# Substitutions in an antibody Fv against a colicin D immunity domain protein

The surface covered by this antibody was largely helical and rich in aspartate and glutamate, with exposed aliphatic and aromatic side chains among the charges and a short loop between helices. It belonged to a colicin D immunity protein domain-containing protein from unclassified Candidatus Gracilibacteria, and the sequence used may represent a single domain.

Target sequence: MKTKKEPKAQKVDFLCFWCFLFFYLNFEIMDKQELYKTFISKLEEALNIEDFENIDFILESIYTFGFDDKTIMMIDDILQEATLFSEFKEEEYKTEALKLIENFKN

Starting heavy and light variable domains: VH: QVQLVQSGAEVKKPGSSVKVSCKASGYTSNIPYFNWVRQAPGQGLEWIGQINLRSGKANYNAKFQGRVTITVDKSTTTAYMELSSLRSEDTAVYFCAGLVLRYGRRISYYWGQGTTVTVSS VL: DIQMTQSPSSLSASVGDRVTITCKASQDIRNKLAWYQQKPGKAPKFLIYYASNLDWGVPDRFSGSGSGTDFTLTISSLQPEDFATYFCQQHLSAPLTFGQGTKLEIK

Predicted starting complex, target first:
């Protein structure tokens, strides 16, 4: 059975992303509740390159960021499939998460 | 709530097979996986394998590969584990556990009551 | 396979004591660790997921911490119903593996 080698060096962008977000929130520059789109975009990137550590990091960050229940419920199906992919690494979960993200954009 | 009910105790001879069932009831639509785990007398827990409810694909601990078959009946939400070529060291309590993924990335496992399998001459 | 090693294998404590049980993984498992409680003749009871999150209905005297390879389960004020065997379990990769257990006995 052939093992996939994951792409290297993507974590730096996610750390810079979090520093950037904390800066803007501390100065109240952005509506906090609109940032979920940015998190979903970063989740899509992590899914496409199968970066399981960053998938987990983004998911945990979404749940602790302080989005209201309406926002979380709107994207919950995406978050559930991404969680299952991170836990079990089966292609069906990646495919479904990406499909749900694409539907969400439309 | 999810409740898992397993089939009753079994006494088997060496070389035979056993098939244990595990029926889930309650809110079962969120059980993506069933796991099978065993515990020999006075011993710890040993993972046998799991089955993906959506695909029907099973994944096994290599120790049991070739002797175990895990299946699921989606219509009744019942998992099955069949262990063949039984030996006395297969004497154990066999547990099923249903994984439930809940809101907020909460993972819960609901466990069946266990099925005692005794392998003796 | 990822090996999980618990310590101590058994311990005795009194009601009200603070108890700490450790679990070490043979490789980095990030936070993919669960804790279970098992009483004699019963199925395991799920306590903690992702190293530190309590399952629904678990008393808050239980807590978990750690990441990487070193993890702890703490009971802040031991109650009579807490004596049991405790297992850690990694879920980073199959085969899913358990620690050998820690038997907690009341003095």
């Amino acid at each position: 059975m052939k093992t996939k080698k994951e792409p290297k060096a993507q974590k730096v962008d996610f750390l810079c992303f979090w520093c950037f977000l904390f800066f803007y929130l501390n100065f109240e520059i952005m509506d906090k509740q609109e940032l979920y789109k940015t998190f979903i975009s970063k989740l899509e990137e992590a899914l496409n390159i199968e970066d399981f550590e960053n998938i987990d990091f983004i998911l945990e960050s979404i749940y602790t960021f302080g989005f209201d229940d309406k926002t979380i419920m709107m994207i919950d199906d995406i978050l559930q499939e991404a969680t299952l992919f991170s836990e079990f690494k089966e292609e069906e979960y990646k495919t479904e998460a990406l499909k749900l993200i694409e539907n969400f954009k439309n | 709530q999810v409740q898992l009910v397993q089939s009753g105790a079994e006494v088997k001879k060496p070389g035979s097979s056993v098939k244990v069932s595990c029926k889930a009831s309650g809110y079962t639509s969120n059980i993506p996986y069933f796991n099978w785990v065993r515990q020999a007398p006075g011993q710890g827990l040993e993972w046998i394998g799991q089955i993906n409810l959506r695909s029907g694909k099973a994944n096994y601990n290599a120790k049991f590969q070739g002797r175990v078959t895990i299946t699921v009946d989606k219509s009744t939400t019942t998992a099955y584990m069949e262990l063949s070529s039984l030996r006395s060291e297969d004497t154990a309590v066999y547990f099923c556990a249903g994984l439930v993924l809940r809101y907020g990335r909460r993972i819960s496992y609901y466990w069946g009551q266990g099925t005692t399998v005794t392998v003796s001459s | 396979d990822i090996q999980m090693t618990q310590s101590p294998s058994s311990l005795s404590a009194s009601v009200g004591d603070r108890v700490t049980i450790t679990c070490k993984a043979s490789q980095d498992i990030r936070n993919k660790l669960a804790w279970y409680q098992q009483k004699p003749g019963k199925a395991p009871k799920f306590l903690i997921y992702y190293a530190s999150n309590l399952d629904w209905g678990v008393p808050d005297r239980f807590s978990g911490s750690g990441s990487g390879t070193d993890f702890t389960l703490t009971i802040s004020s031991l109650q009579p119903e807490d004596f049991a065997t405790y297992f850690c379990q990694q879920h980073l990769s199959a085969p899913l593996t358990f620690g050998q257990g820690t038997k907690l006995e009341i003095k």

All structures and binding outcomes described here were computed, not measured. Residues are numbered sequentially along each chain, without an antibody numbering scheme, and the antibody's residues are marked heavy or light. Each variant was made from the parent sequence, meaning the best design up to that point, and was compared with it.

## 1. Heavy I107N

Heavy I107N, in CDR-H3, was predicted to weaken binding and was not kept. Heavy Ile107 had rested against target Glu87, whereas the asparagine only grazed target Thr83. Heavy Leu101 also lost its packing against that threonine. A polar amide was probably a poor replacement for a branched hydrocarbon that could lie along the glutamate side chain and perhaps support the rest of the loop.

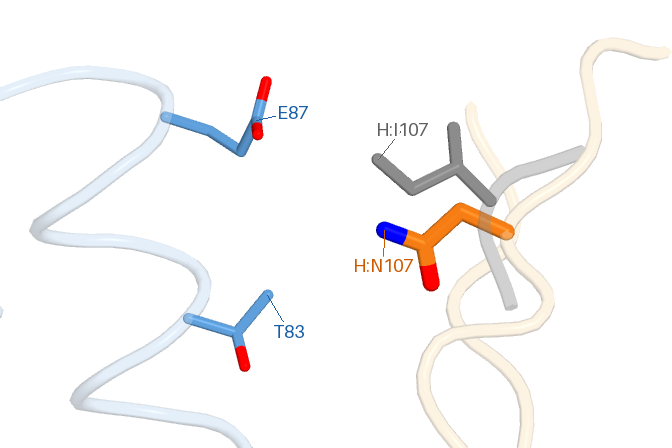
Heavy I107N near target Thr83 and Glu87, with the old side chain in gray, the new one in orange and target residues in blue. Each close-up shows one of several predicted models, with close polar atoms joined by dashes; the description keeps to bonds found in a majority of the models.

## 2. Heavy Y103F

Predicted binding was about the same with heavy Y103F, so the parent sequence stayed as it was. Heavy Tyr103, in CDR-H3, had packed against target Ile72. Phenylalanine kept that contact and also lay against target Asp76. The two side chains differ only by a hydroxyl, which suggested that the tyrosine's hydroxyl contributed little here.

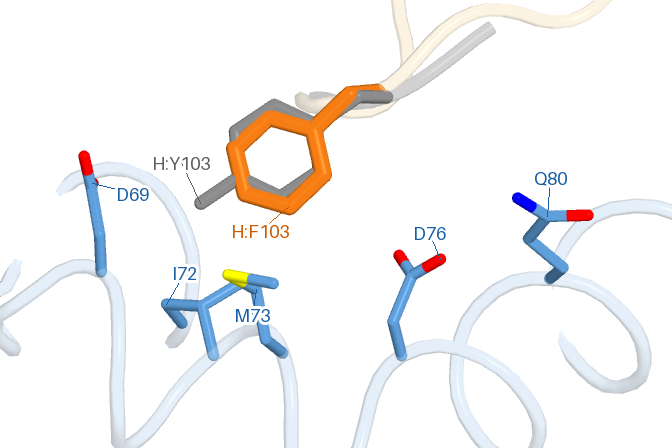
Heavy Y103F with target Asp69, Ile72, Met73, Asp76 and Gln80.

## 3. Heavy R105L

Heavy R105L was predicted to weaken binding greatly and was discarded. In the parent sequence, this CDR-H3 arginine formed a salt bridge with target Asp56, hydrogen-bonded to target Thr83 and lay against target Leu59, Tyr63 and Thr83. The leucine variant could not be placed reliably on the target, so its contacts could not be read. Leucine lacks arginine's reach, charge and side-chain hydrogen-bond donors, a plausible handicap at a site that mixes acidic and nonpolar groups.

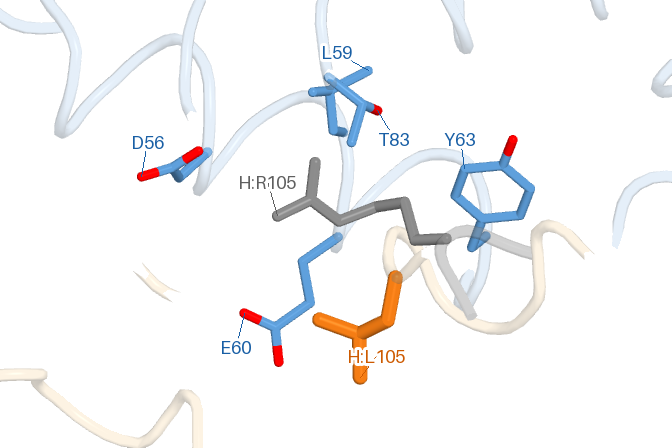
Heavy R105L with target Asp56, Leu59, Glu60, Tyr63 and Thr83.

## 4. Light L92M

In CDR-L3, light L92M was predicted to be harmless, but it offered no gain and was not adopted. Light Leu92 had made a backbone hydrogen bond to target Lys89, while methionine had only marginal contact with that residue. Since the original interaction ran through the main chain, the choice between these two nonpolar side chains probably mattered little. Even the fading of the hydrogen bond carried no evident cost.

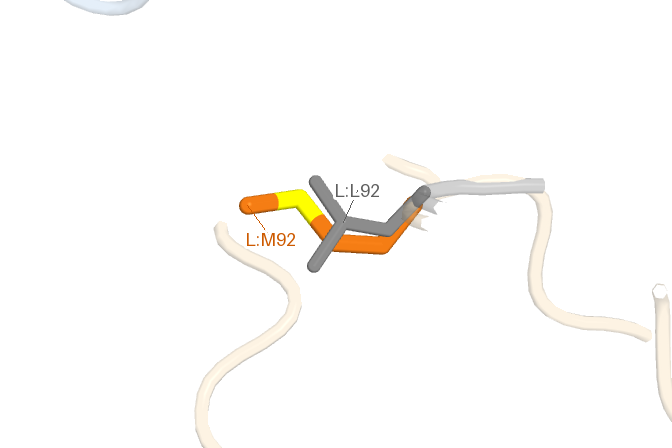
Light L92M, with no target residue near enough to be drawn.

## 5. Heavy Y33F

Heavy Y33F left predicted binding essentially unchanged, and tyrosine was retained. In CDR-H1, heavy Tyr33 had packed against target Phe88 and Tyr93 and hydrogen-bonded to target Glu90 and Tyr93. Phenylalanine gave up the hydrogen bonds but packed against each of those residues. Elsewhere, heavy Asn52 settled against target Glu90, and heavy Tyr103 against target Met73 and Asp76. Either the hydroxyl's bonds were worth little, or the added packing made up for them.

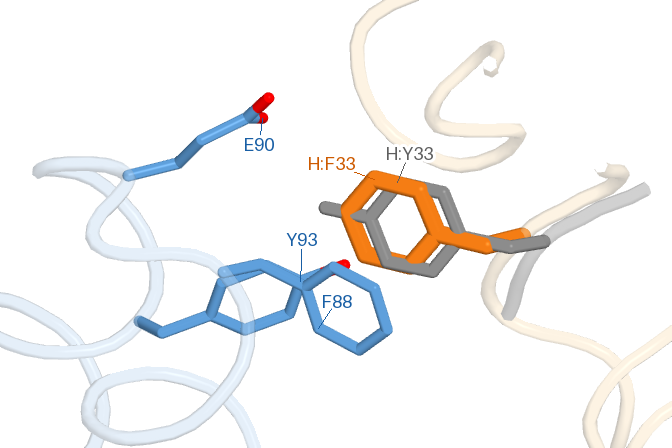
Heavy Y33F beside target Phe88, Glu90 and Tyr93.

## 6. Light L96Y

Light L96Y was predicted to strengthen binding and became part of the parent sequence. Light Leu96, in CDR-L3, had made no consistent contact with the target. The longer tyrosine reached just far enough to brush target Glu87 and Phe88. Such faint contacts did not by themselves explain the gain. This position usually lies where the heavy and light domains meet, so the ring may have filled space at the base of the binding site or steadied nearby loops.

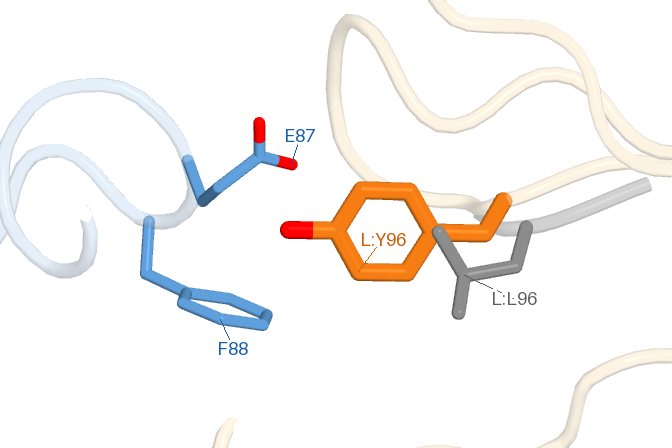
Light L96Y with target Glu87 and Phe88.

## 7. Heavy L99F

Predicted binding was stronger with heavy L99F, which was carried forward alongside light L96Y. Both the old leucine and the new phenylalanine packed against target Phe88 from the start of CDR-H3. With the partner unchanged, the benefit presumably came from a better fit. A phenyl ring offers a broader nonpolar surface than leucine and can make aromatic interactions with another ring.

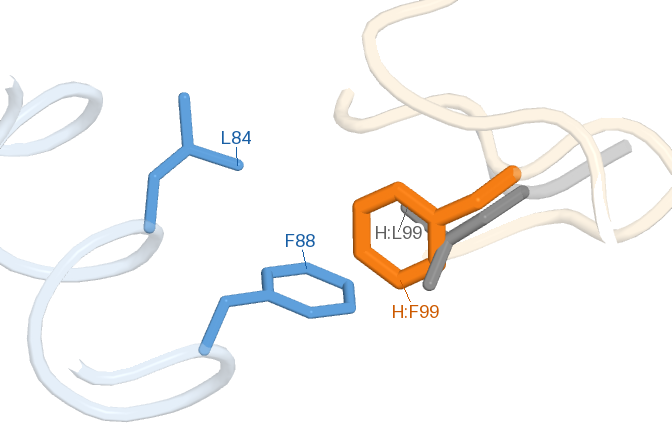
Heavy L99F beside target Leu84 and Phe88.

## 8. Heavy R105Y

Heavy R105Y was predicted to be harmful, and arginine stayed. In this parent sequence, heavy Arg105 formed salt bridges with target Asp56 and Glu60. Tyrosine preserved the packing against target Leu59, Tyr63 and Thr83 and also leaned on Glu60, but the salt bridges and the hydrogen bond to Thr83 were gone. A large neutral side chain could therefore occupy the site, yet packing alone apparently could not replace arginine's charge and polar bonds.

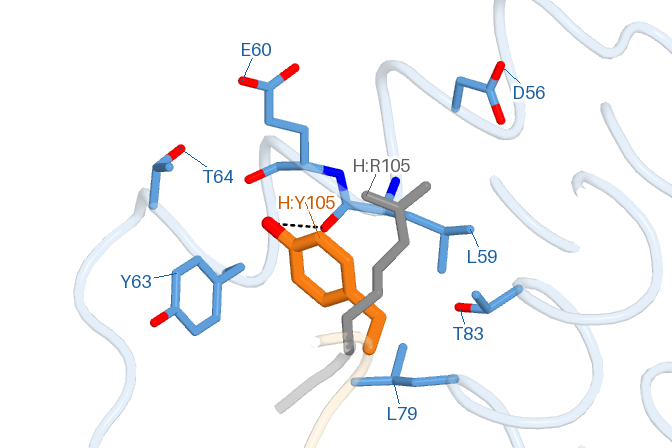
Heavy R105Y among target residues including Asp56, Leu59, Glu60, Tyr63 and Thr83.

## 9. Heavy G104D

With heavy G104D, predicted binding was weaker, and the substitution was dropped. Heavy Gly104, in CDR-H3, had only skimmed target Tyr63, while aspartate packed against it, so the added contact did not account for the result. The carboxylate may have been repelled by the acidic target surface. The loop may also have relied on backbone angles that glycine adopts more easily than other residues.

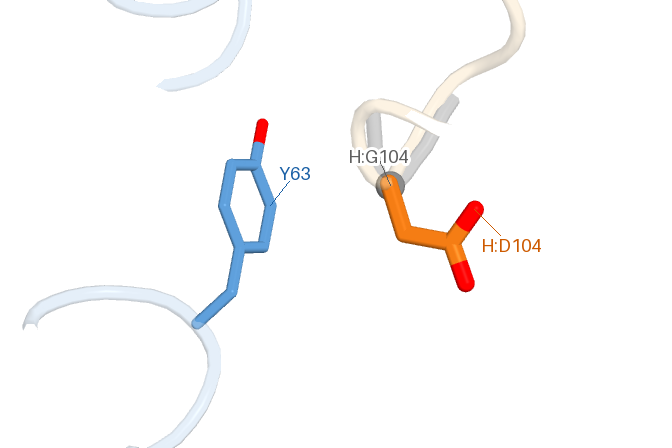
Heavy G104D next to target Tyr63.

## 10. Heavy Y33V

Heavy Y33V was predicted to be harmless, with no advantage to warrant changing the parent sequence. Valine still packed against target Phe88 but lost the tyrosine's packing against target Tyr93 and its hydrogen bonds to target Glu90 and Tyr93. Heavy Asn59 gained a hydrogen bond to that glutamate, which may have compensated. Taken with heavy Y33F, this suggested that nonpolar contact with target Phe88 was enough at this position, even without a hydroxyl or a ring.

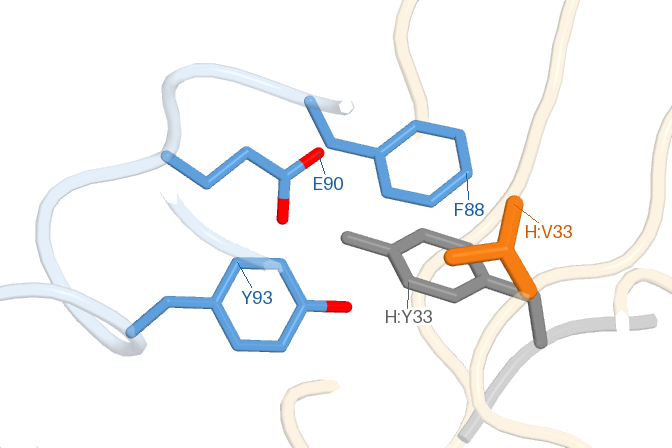
Heavy Y33V with target Phe88, Glu90 and Tyr93.

## 11. Heavy Y103S

Heavy Y103S was predicted to be helpful and joined light L96Y + heavy L99F in the parent sequence. The tyrosine had been lying across target Ile72, Met73 and Asp76. Serine exchanged that packing for a hydrogen bond to Asp76, and heavy Arg105 stopped packing against target Thr83. Because phenylalanine had matched tyrosine and serine surpassed it, the ring appeared dispensable. A hydroxyl held close to the backbone probably suited the target's carboxylate better than an aromatic surface did.

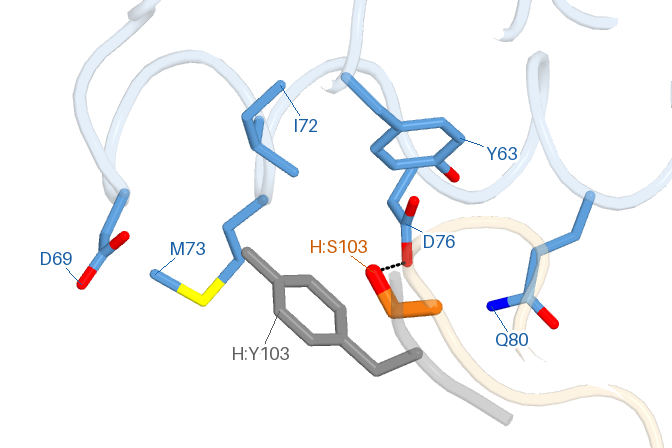
Heavy Y103S with target residues including Ile72, Met73, Asp76 and Gln80.

## 12. Light Y50R

Light Y50R, in CDR-L2, was predicted to weaken binding and was not carried forward. Light Tyr50 had both packed against target Glu87 and hydrogen-bonded to it. Arginine replaced these contacts with a salt bridge, while heavy Arg105 regained packing and a hydrogen bond with target Thr83. The new polar contacts apparently did not repay the loss of the ring. Light Lys32 already paired with target Glu87, so another positive charge there may have added little while being costly to bury.

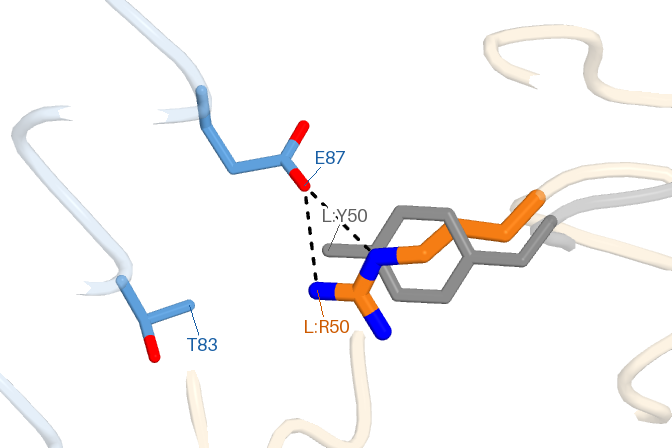
Light Y50R near target Thr83 and Glu87.

## 13. Light Y50F

Light Y50F made no appreciable difference to predicted binding, and the parent sequence kept its tyrosine. Phenylalanine lost the hydrogen bond to target Glu87 but remained packed against it. This helped to interpret the arginine variant: packing without a polar bond was tolerated, whereas a polar bond without packing was not. The ring was probably the useful part of light Tyr50.

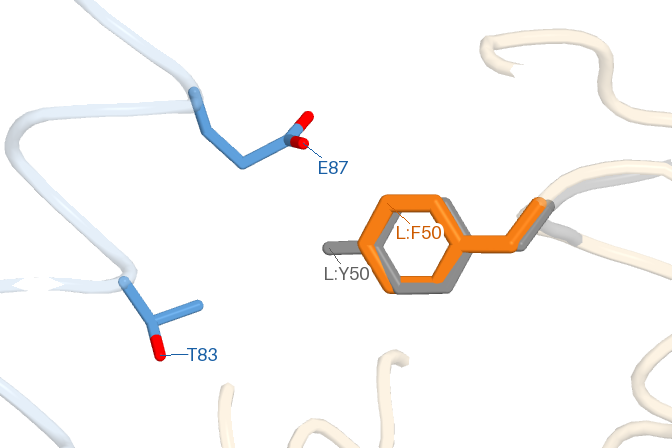
Light Y50F with target Thr83 and Glu87.

## 14. Heavy R105V

Predicted binding was much weaker with heavy R105V, which was set aside. Valine still packed against target Leu59 and Tyr63 but could not form the salt bridges to target Asp56 and Glu60. Nearby, heavy Ser103 lost its hydrogen bond to target Asp76 and the backbone of heavy Gly104 gained one, hinting at a shift in the loop. Every replacement tried for heavy Arg105 removed its charge, the likeliest shared cause of the losses. Leucine and valine may have fared worse than tyrosine because they also filled less of the site.

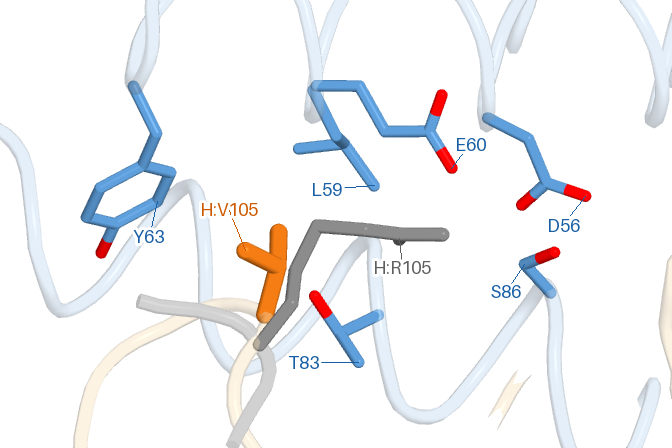
Heavy R105V with target Asp56, Leu59, Glu60, Tyr63, Thr83 and Ser86.

## 15. Heavy S55N

Heavy S55N, in CDR-H2, was predicted to neither strengthen nor weaken binding appreciably, and it was not retained. Heavy Ser55 had made only glancing contact with target Glu92. Asparagine packed against that residue and hydrogen-bonded to both it and target Glu90. However, heavy Asn52 lost its hydrogen bond to target Glu92, and heavy Arg54 lost its salt bridge to the same glutamate. The new side chain seemed to take a partner from its neighbours, leaving no net gain.

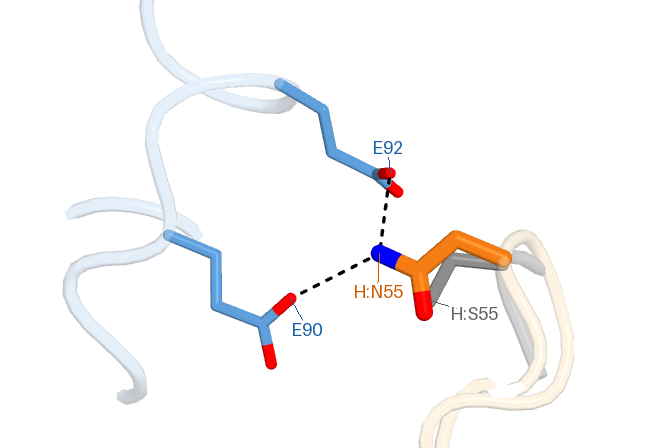
Heavy S55N beside target Glu90 and Glu92.

## The final design and what the target wants

The best design overall was light L96Y + heavy L99F + heavy Y103S. Its predicted binding was much stronger than that of the starting antibody, and its interface was modelled with confidence.

Final sequence: VH: QVQLVQSGAEVKKPGSSVKVSCKASGYTSNIPYFNWVRQAPGQGLEWIGQINLRSGKANYNAKFQGRVTITVDKSTTTAYMELSSLRSEDTAVYFCAGFVLRSGRRISYYWGQGTTVTVSS VL: DIQMTQSPSSLSASVGDRVTITCKASQDIRNKLAWYQQKPGKAPKFLIYYASNLDWGVPDRFSGSGSGTDFTLTISSLQPEDFATYFCQQHLSAPYTFGQGTKLEIK

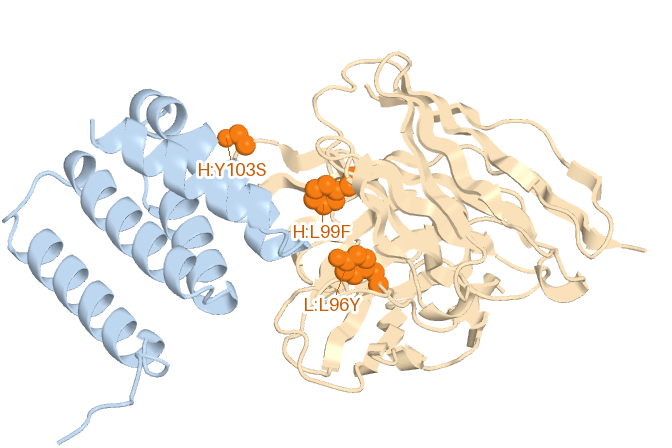
The whole final complex, with the target in pale blue, the antibody in pale orange and the side chains of light L96Y + heavy L99F + heavy Y103S as orange spheres.

The predictions most clearly favored a long, positively charged side chain at heavy position 105, where arginine paired with target Asp56 and Glu60 while lying against target Leu59 and Tyr63. Around target Glu87 and Phe88, they favored aromatic rings: heavy Phe99, light Tyr96 and either tyrosine or phenylalanine at light position 50. Nonpolar heavy Ile107 was preferred to asparagine in the same region. Opposite target Asp76, they favored the small hydrogen-bond donor heavy Ser103 over a ring.

The final model also placed heavy Pro32 and Leu101 against target Leu84, and heavy Asn52 and Arg54 and light Arg30, Lys32 and His91 against target carboxylates, although none of these positions was varied. Heavy positions 33 and 55 and light position 92 tolerated the substitutions tried without benefiting from them.

The predictions argued against a neutral residue in place of heavy Arg105, especially a shorter aliphatic one, against aspartate in place of heavy Gly104, and against trading the ring of light Tyr50 for arginine. Even on this acidic surface, an added positive charge or hydrogen bond did not guarantee stronger predicted binding, particularly where the target carboxylate already had a partner on the antibody.